Mutating a minibinder against a YbaB/EbfC family protein

The target was a YbaB/EbfC DNA-binding family protein from Mycobacteriaceae.

Target sequence: MGFDELAGDDLLAWLGSWVDKVAGTVEIHRHPAASIGTVTVSVRGELQRLNLSPEAAGVDPETLSRAIERAYASAYVEALRQLDMVYARIAADVSGDGVLAGRVRELRSKYADLAGLKKLIRPPAPTVKHRSVGADGQEWDPAADPLQRGR

Starting binder sequence: LSPAIRKIIEKRAEELLKAPDSEKKAVIEKMLDEVVEQVAEEHKDKDEVTLDLDAVRKLLKKLGVGDKEIKYIMIGLSVAVIILNLRKENAAKQ

Here is the predicted structure of the unmutated complex.
Amino acid sequence: MGFDELAGDDLLAWLGSWVDKVAGTVEIHRHPAASIGTVTVSVRGELQRLNLSPEAAGVDPETLSRAIERAYASAYVEALRQLDMVYARIAADVSGDGVLAGRVRELRSKYADLAGLKKLIRPPAPTVKHRSVGADGQEWDPAADPLQRGR
Amino acid sequence: LSPAIRKIIEKRAEELLKAPDSEKKAVIEKMLDEVVEQVAEEHKDKDEVTLDLDAVRKLLKKLGVGDKEIKYIMIGLSVAVIILNLRKENAAKQ
Repeated sequence: MGFDELAGDDLLAWLGSWVDKVAGTVEIHRHPAASIGTVTVSVRGELQRLNLSPEAAGVDPETLSRAIERAYASAYVEALRQLDMVYARIAADVSGDGVLAGRVRELRSKYADLAGLKKLIRPPAPTVKHRSVGADGQEWDPAADPLQRGR
Repeated sequence: LSPAIRKIIEKRAEELLKAPDSEKKAVIEKMLDEVVEQVAEEHKDKDEVTLDLDAVRKLLKKLGVGDKEIKYIMIGLSVAVIILNLRKENAAKQ
């Protein structure tokens, strides 16, 4: 039993407990110029904090709900970006240790697959006209849009 | 290094040197947890978290900790400090 092999596995397990503390925080926007709070989401997709400013009190419930949903998605993407930055730093730190470098690459590959999933949770296009028009025609065919939002 | 961090390192390094190989991983993890917790506490009211990693490395070497164990410890501390700073950045956004 070589210490490098044992220490590598244990380091990655210990690092796993720390990388779970990585989270993303973004502002909640009713529209681009007006922050009405913040959302914090972990790398596992858990909502860790929701702060609403007093300005949120003047927002109708459906608008507020959609703003929070967009902020949640953005915070999750930010969490995954920060996690990739952490793993990139670990990869740089271990580049001279072939065994540990291989284990770090395996972990980054796992989270790269998760990063690919963020394309599926992207917010819909900003021009959404469904709410004001009785919905005939291609502009009302939200099947493509709801699929992206129905994750 | 603060005296509290130095005491943690000295205590766990002594334990590490006495431990059989099968227990060394647990001792290293305990050292990492305790040092990081102490670093976080010392910086709870500051904008940035710092740890003098060179001082830690030198102390571990002076205490007789092997090069392989030192490498493990230094990677863990470096990553933990990065994560602590990311958490402070997130908290500042709130």

Every structure and binding outcome described here was computed rather than measured.

Design 1 introduced p.Lys71Gln + p.Leu84Gln into the starting binder, and its predicted hold on the target was looser. The binder's Lys71 had formed a salt bridge with target Asp97, which neutral glutamine only grazed. Gln84 still rested against target Trp18, but put a polar amide where leucine had offered a hydrophobic surface. Either change could have hurt. The starting binder remained the parent, meaning the best design so far and the basis for the next mutations.

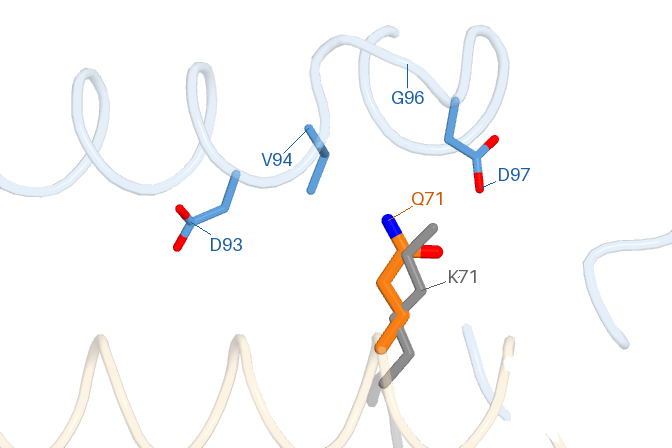
Mutation p.Lys71Gln, with the old side chain in gray, the new one in orange, and target Asp93, Val94, Gly96 and Asp97 in blue. The close-ups each come from a single predicted structure, whose polar contacts are dashed; the discussion ignores those that don't recur across predictions.

Design 2, p.Val79Leu, was expected to bind far more weakly than the parent. The binder's Val79 had nestled against target Leu15 and Ile90, and with leucine there the complex could not be modelled reliably. Both side chains are hydrophobic, so the likely problem was shape, with too little room for the longer one.

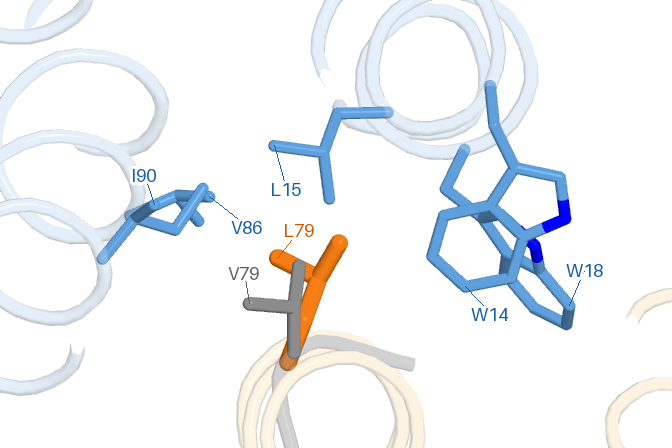
Mutation p.Val79Leu among target Trp14, Leu15, Trp18, Val86 and Ile90.

In design 3, p.Glu69Tyr + p.Arg87Lys produced no net change in predicted binding. Binder position 69 lay against target Phe3 as either glutamate or tyrosine, while position 87 went from brushing target Lys21 to having no consistent partner. The hydrogen bond from binder Asn90 to target Gln82 also disappeared. Neither mutation was kept.

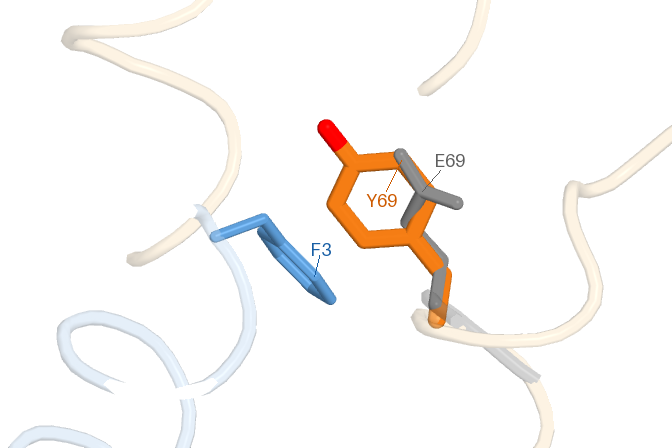
Mutation p.Glu69Tyr beside target Phe3.

Design 4, p.Asp21Glu + p.Leu84Phe, showed poorer computed binding. The binder's Asp21 had only skimmed target Met1 and Leu6, and glutamate found no lasting contact. Phe84 lost the packing that leucine had made with target Trp18, and the bond from binder Asn90 to target Gln82 went too. The loss at Trp18 was a plausible cause, although neither mutation was tested alone.

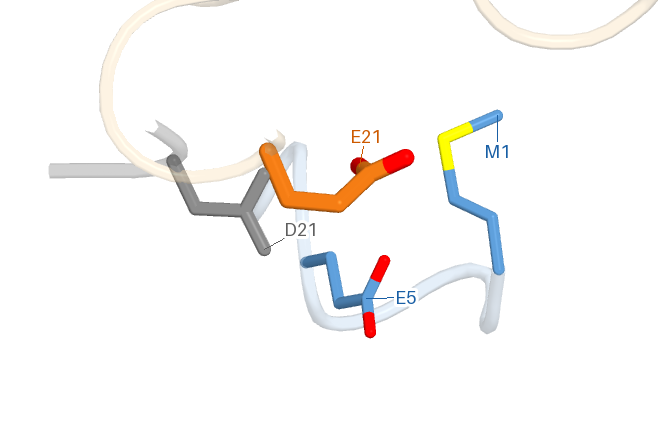
Mutation p.Asp21Glu with target Met1 and Glu5.

Design 5, p.Glu29Asp + p.Asn90Asp, showed greatly reduced predicted binding, with no dependable placement on the target. In the parent, Glu29 had leaned on target Trp14, while Asn90 had touched target Thr25 and hydrogen-bonded to Gln82 and the Ala23 backbone. Aspartate shortened the first side chain and removed the second's ability to donate hydrogen bonds, and either may have mattered.

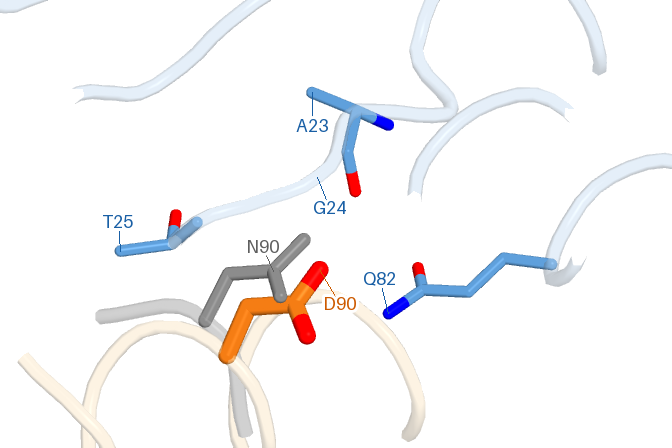
Mutation p.Asn90Asp, overlaid on the parent's pose, with target Ala23, Gly24, Thr25 and Gln82.

The story with design 6, p.Leu32Glu + p.Ile82Ala, was that it was predicted to bind far worse. The binder's Leu32 had covered part of target Trp14, and Ile82 had lain along target Arg89. No trustworthy complex emerged. Alanine probably gave up packing, and glutamate may have been unwelcome near target Asp10, a helical turn from Trp14.

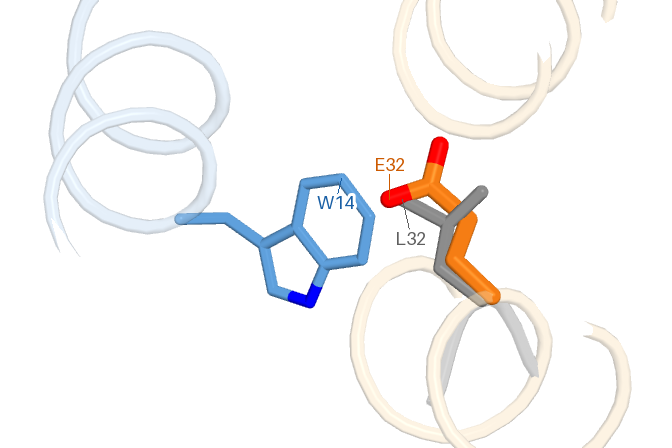
Mutation p.Leu32Glu, overlaid on the parent's pose, with target Trp14.

Design 7 carried p.Lys71Arg + p.Ile83Met, and its modelled hold was much looser. The binder's Lys71 had paired with target Asp97, and Ile83 had filled a hydrophobic patch formed by target Trp18, Val19, Val22 and Val86. The variant's position on the target was too uncertain to read contacts from. Since arginine preserved the charge, trading branched isoleucine for flexible methionine was the more suspicious change, though that was not isolated.

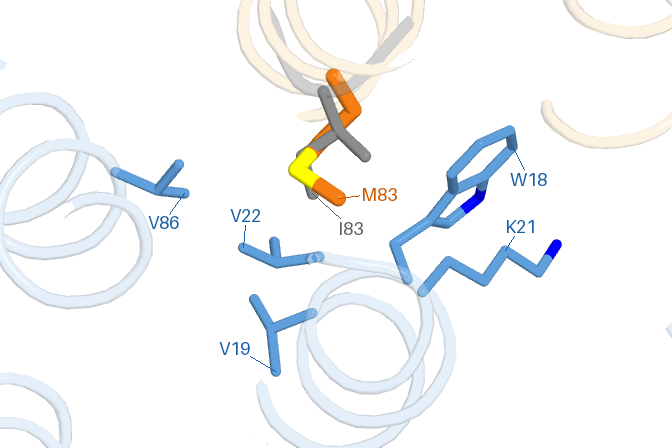
Mutation p.Ile83Met with target Trp18, Val19, Lys21, Val22 and Val86.

Design 8, p.Lys93Trp, was expected to bind much more weakly than the parent. Lys93, at the end of the binder's fourth helix, had rested on Thr25 in a target strand. With tryptophan there, no convincing bound arrangement was found. The rigid ring may not have fitted, or the positive charge may have been useful, but that modest contact did not explain so large a loss.

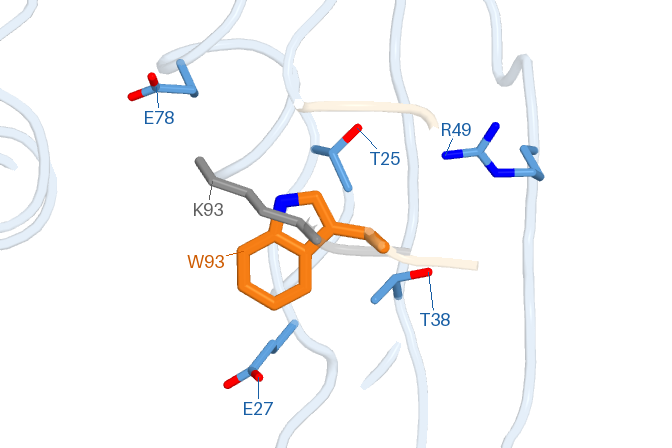
Mutation p.Lys93Trp with target Thr25, Glu27, Thr38, Arg49 and Glu78.

In design 9, p.Leu32Ile + p.Tyr72Asn produced a large loss in predicted binding and left the docking unresolved. The binder's Tyr72 had packed against target Ala7 and Leu11 and hydrogen-bonded to the Leu11 backbone. Small, polar asparagine was unlikely to replace that ring or match its reach. Isoleucine at binder position 32 may also have disturbed the contact with target Trp14.

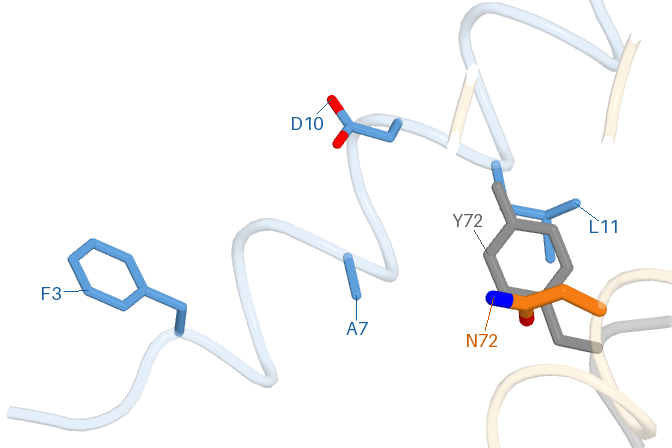
Mutation p.Tyr72Asn with target Phe3, Ala7, Asp10 and Leu11.

Design 10, p.Asn90Leu, showed far poorer computed binding, and no reliable complex was obtained. Leucine is roughly the shape of asparagine, but its side chain could make neither of the hydrogen bonds to target Ala23 and Gln82. As a single mutation, it suggested that the polar amide mattered here.

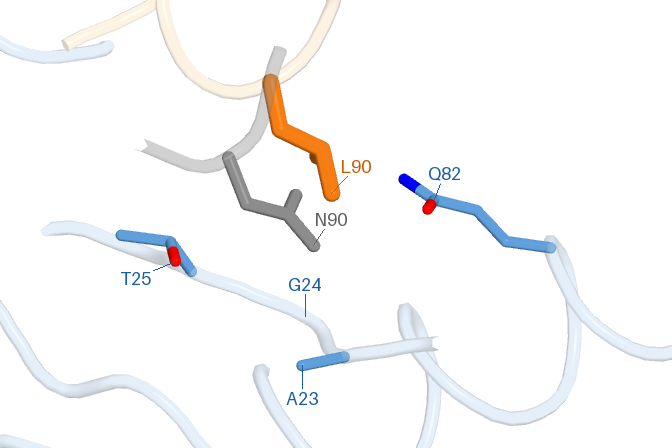
Mutation p.Asn90Leu with target Ala23, Gly24, Thr25 and Gln82.

Design 11, p.Asp21Tyr + p.Leu32Arg, showed greatly improved predicted binding. Where the binder's Asp21 had hardly reached the target, tyrosine lay against target Gly2, Phe3 and Leu6 and hydrogen-bonded to the Gly2 backbone. Arg32 kept the packing on target Trp14 and added a salt bridge to Asp10. Arginine suits such a site because its long side chain can lie along an aromatic ring while its tip reaches an acid.

Elsewhere, binder Tyr72 picked up target Leu100, while binder Lys25 lost its salt bridge to Asp10 and binder Glu29 came off Trp14. Both mutations made new contacts, so the credit could not be divided. This design replaced the starting binder as the parent.

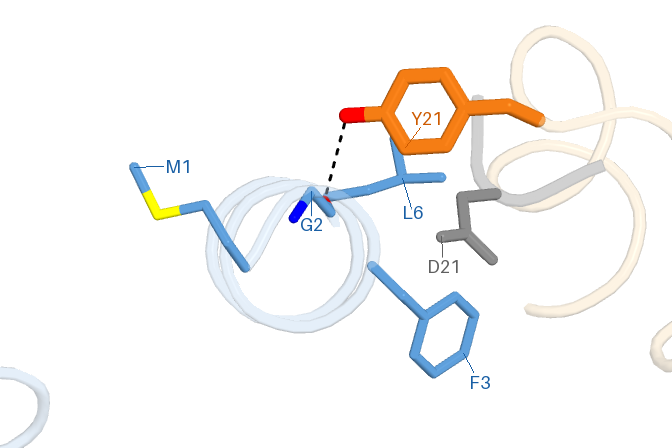
Mutation p.Asp21Tyr with target Met1, Gly2, Phe3 and Leu6.

As for design 12, p.Glu29Phe + p.Ser78His, it was predicted to bind far worse than its parent. The binder's Glu29 had sat near the like-charged target Asp10, whereas phenylalanine packed against Asp10 and Trp14. His78 hydrogen-bonded to target Asp93, which serine had only brushed, and binder Lys71 gained contact with target Asp97. These changes looked favorable and did not explain the result.

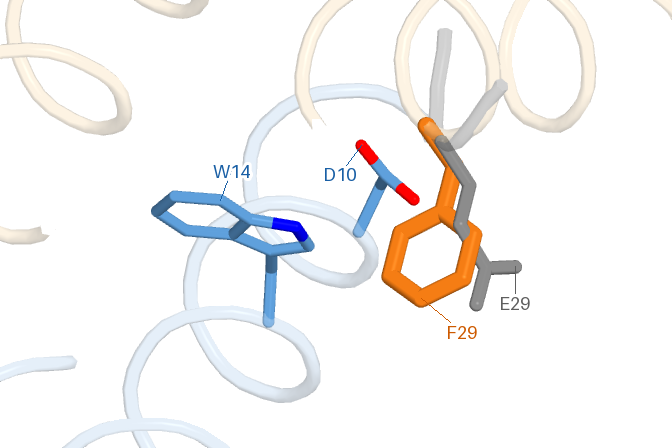
Mutation p.Glu29Phe with target Asp10 and Trp14.

Design 13 introduced p.Asn90His, and the predicted hold was much looser. The parent's Asn90 had still engaged target Ala23, Thr25 and Gln82, but the histidine variant could not be placed with any certainty. Histidine can form hydrogen bonds too, so polarity alone seemed insufficient. The site probably depended on the size and geometry of asparagine's amide.

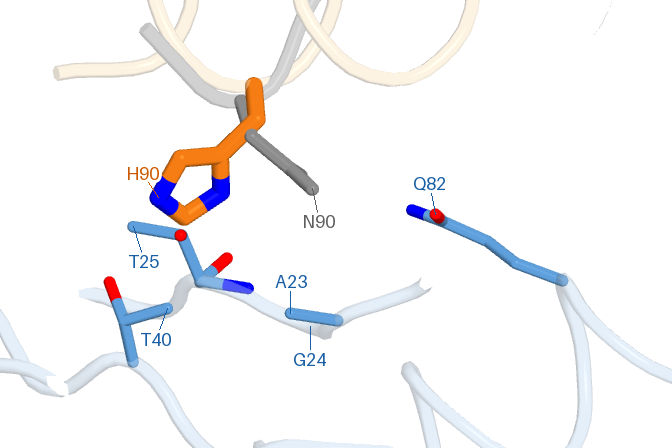
Mutation p.Asn90His, overlaid on the parent's pose, with target Ala23, Gly24, Thr25, Thr40 and Gln82.

Design 14, p.Leu77Phe + p.Ile83Leu, was expected to bind far more weakly than the parent and gave no credible complex. The binder's Leu77 had no regular target contact, so a larger ring there might have disturbed the binder's own packing. Leucine at position 83 moved a branch point within the patch around target Trp18 and Val86. As in design 7, isoleucine's shape may have mattered, but a second mutation clouded the reading.

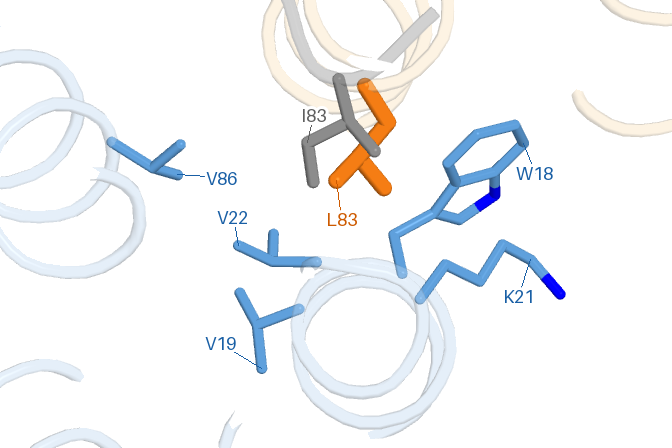
Mutation p.Ile83Leu, overlaid on the parent's pose, with target Trp18, Val19, Lys21, Val22 and Val86.

In design 15, p.Glu29Lys produced a gain in predicted binding. Lysine made only glancing contact with target Asp10 and Trp14, but it replaced a negative charge near Asp10 with a positive one, so the benefit was probably electrostatic. Phenylalanine had also removed that acid in design 12, though without supplying a positive charge and alongside another mutation. The hydrogen bond from binder Asn90 to target Gln82 was lost, suggesting that it was dispensable. This design became the parent.

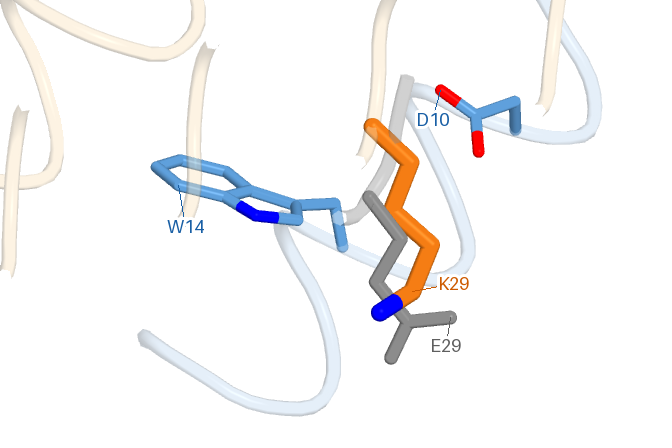
Mutation p.Glu29Lys with target Asp10 and Trp14.

Design 16, p.Tyr21Leu + p.Lys68Ile, showed essentially unchanged computed binding. In this parent, Tyr21 had rested on target Leu6, and leucine settled on target Phe3 instead. The binder's Ile68 kept lysine's packing against target Phe3 and Asp4 but gave up the salt bridge to Asp4. Either that bridge contributed little or the mutations offset each other, and neither was carried forward.

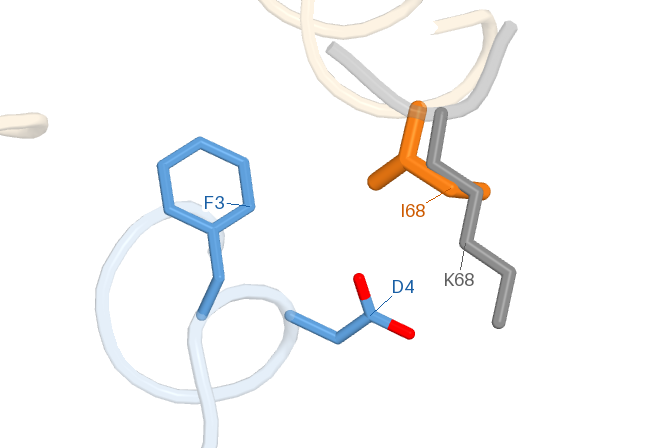
Mutation p.Lys68Ile with target Phe3 and Asp4.

Design 17, p.Lys68Arg, showed about the same predicted binding as the parent. Arginine preserved both the contact with target Phe3 and the salt bridge to Asp4, as might be expected of another long, basic side chain. Binder Lys71 regained its salt bridge to target Asp97 without evident benefit, and the parent stayed as it was.

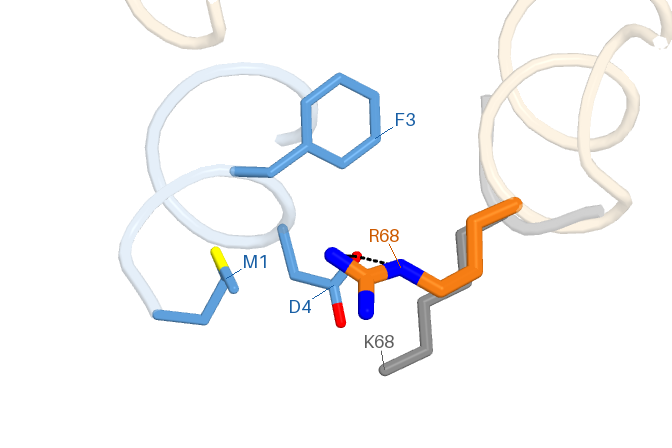
Mutation p.Lys68Arg with target Met1, Phe3 and Asp4.

The upshot of design 18, p.Tyr21Glu + p.Lys25Trp, was that it was predicted to bind better. The binder's Lys25 had touched target Leu6 and Asp10, and the broader tryptophan covered Ala7 as well. Binder position 21 traded target Leu6 for Phe3, and binder Lys71 formed its salt bridge to target Asp97. Wider coverage of the target helix was a reasonable explanation, but neither mutation was tested alone. Both were kept.

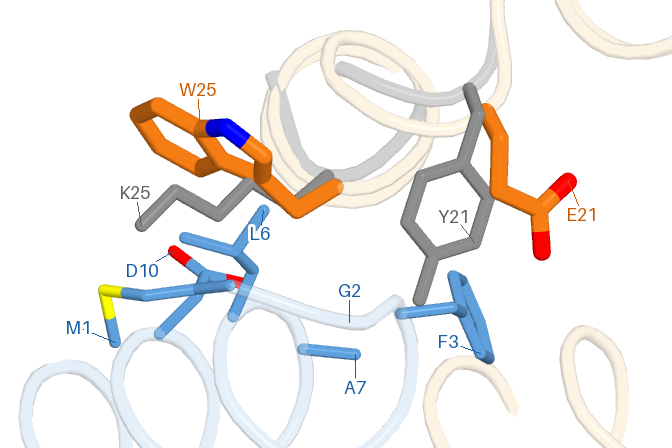
Mutations p.Tyr21Glu + p.Lys25Trp with target Met1, Gly2, Phe3, Leu6, Ala7 and Asp10.

Design 18 was the best overall, with a confidently modelled interface and far better predicted binding than the starting binder. It differed from the start by p.Asp21Glu + p.Lys25Trp + p.Glu29Lys + p.Leu32Arg, all in the binder's second helix.

Final binder sequence: LSPAIRKIIEKRAEELLKAPESEKWAVIKKMRDEVVEQVAEEHKDKDEVTLDLDAVRKLLKKLGVGDKEIKYIMIGLSVAVIILNLRKENAAKQ

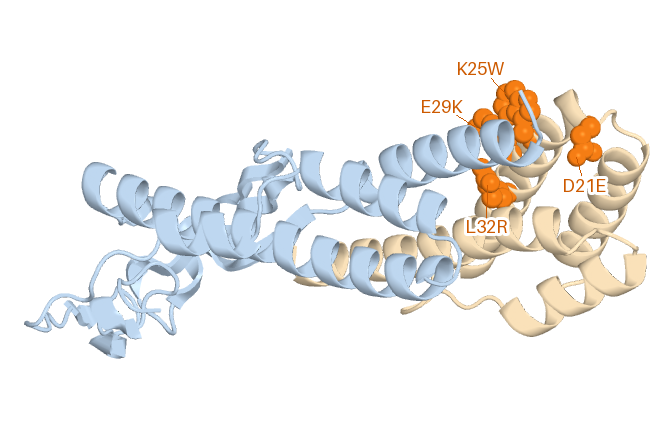
The whole final complex, with the target in pale blue, the binder in pale orange, and side chains that differ from the start as orange spheres.

Taken together, the predictions favored a binder whose fourth helix kept its close fit, with an aromatic Tyr72 at target Ala7 and Leu11, a compact Val79 at Leu15 and Ile90, and aliphatic Ile83 and Leu84 at Trp18. They also favored binder Asn90 against the target's Ala23 backbone and binder Lys93 beside Thr25. Single mutations supported the choices at positions 79, 90 and 93, while the others rested on paired changes.

On the binder's second helix, the predictions favored positive side chains at 29 and 32 near target Asp10 and Trp14, and probably a broad aromatic at 25. Binder positions 21, 68 and 69 appeared more tolerant. The changes they argued against were acids facing target Asp10, extra bulk at binder position 79, tryptophan at 93, replacing Asn90, and even conservative-looking swaps against target Trp18.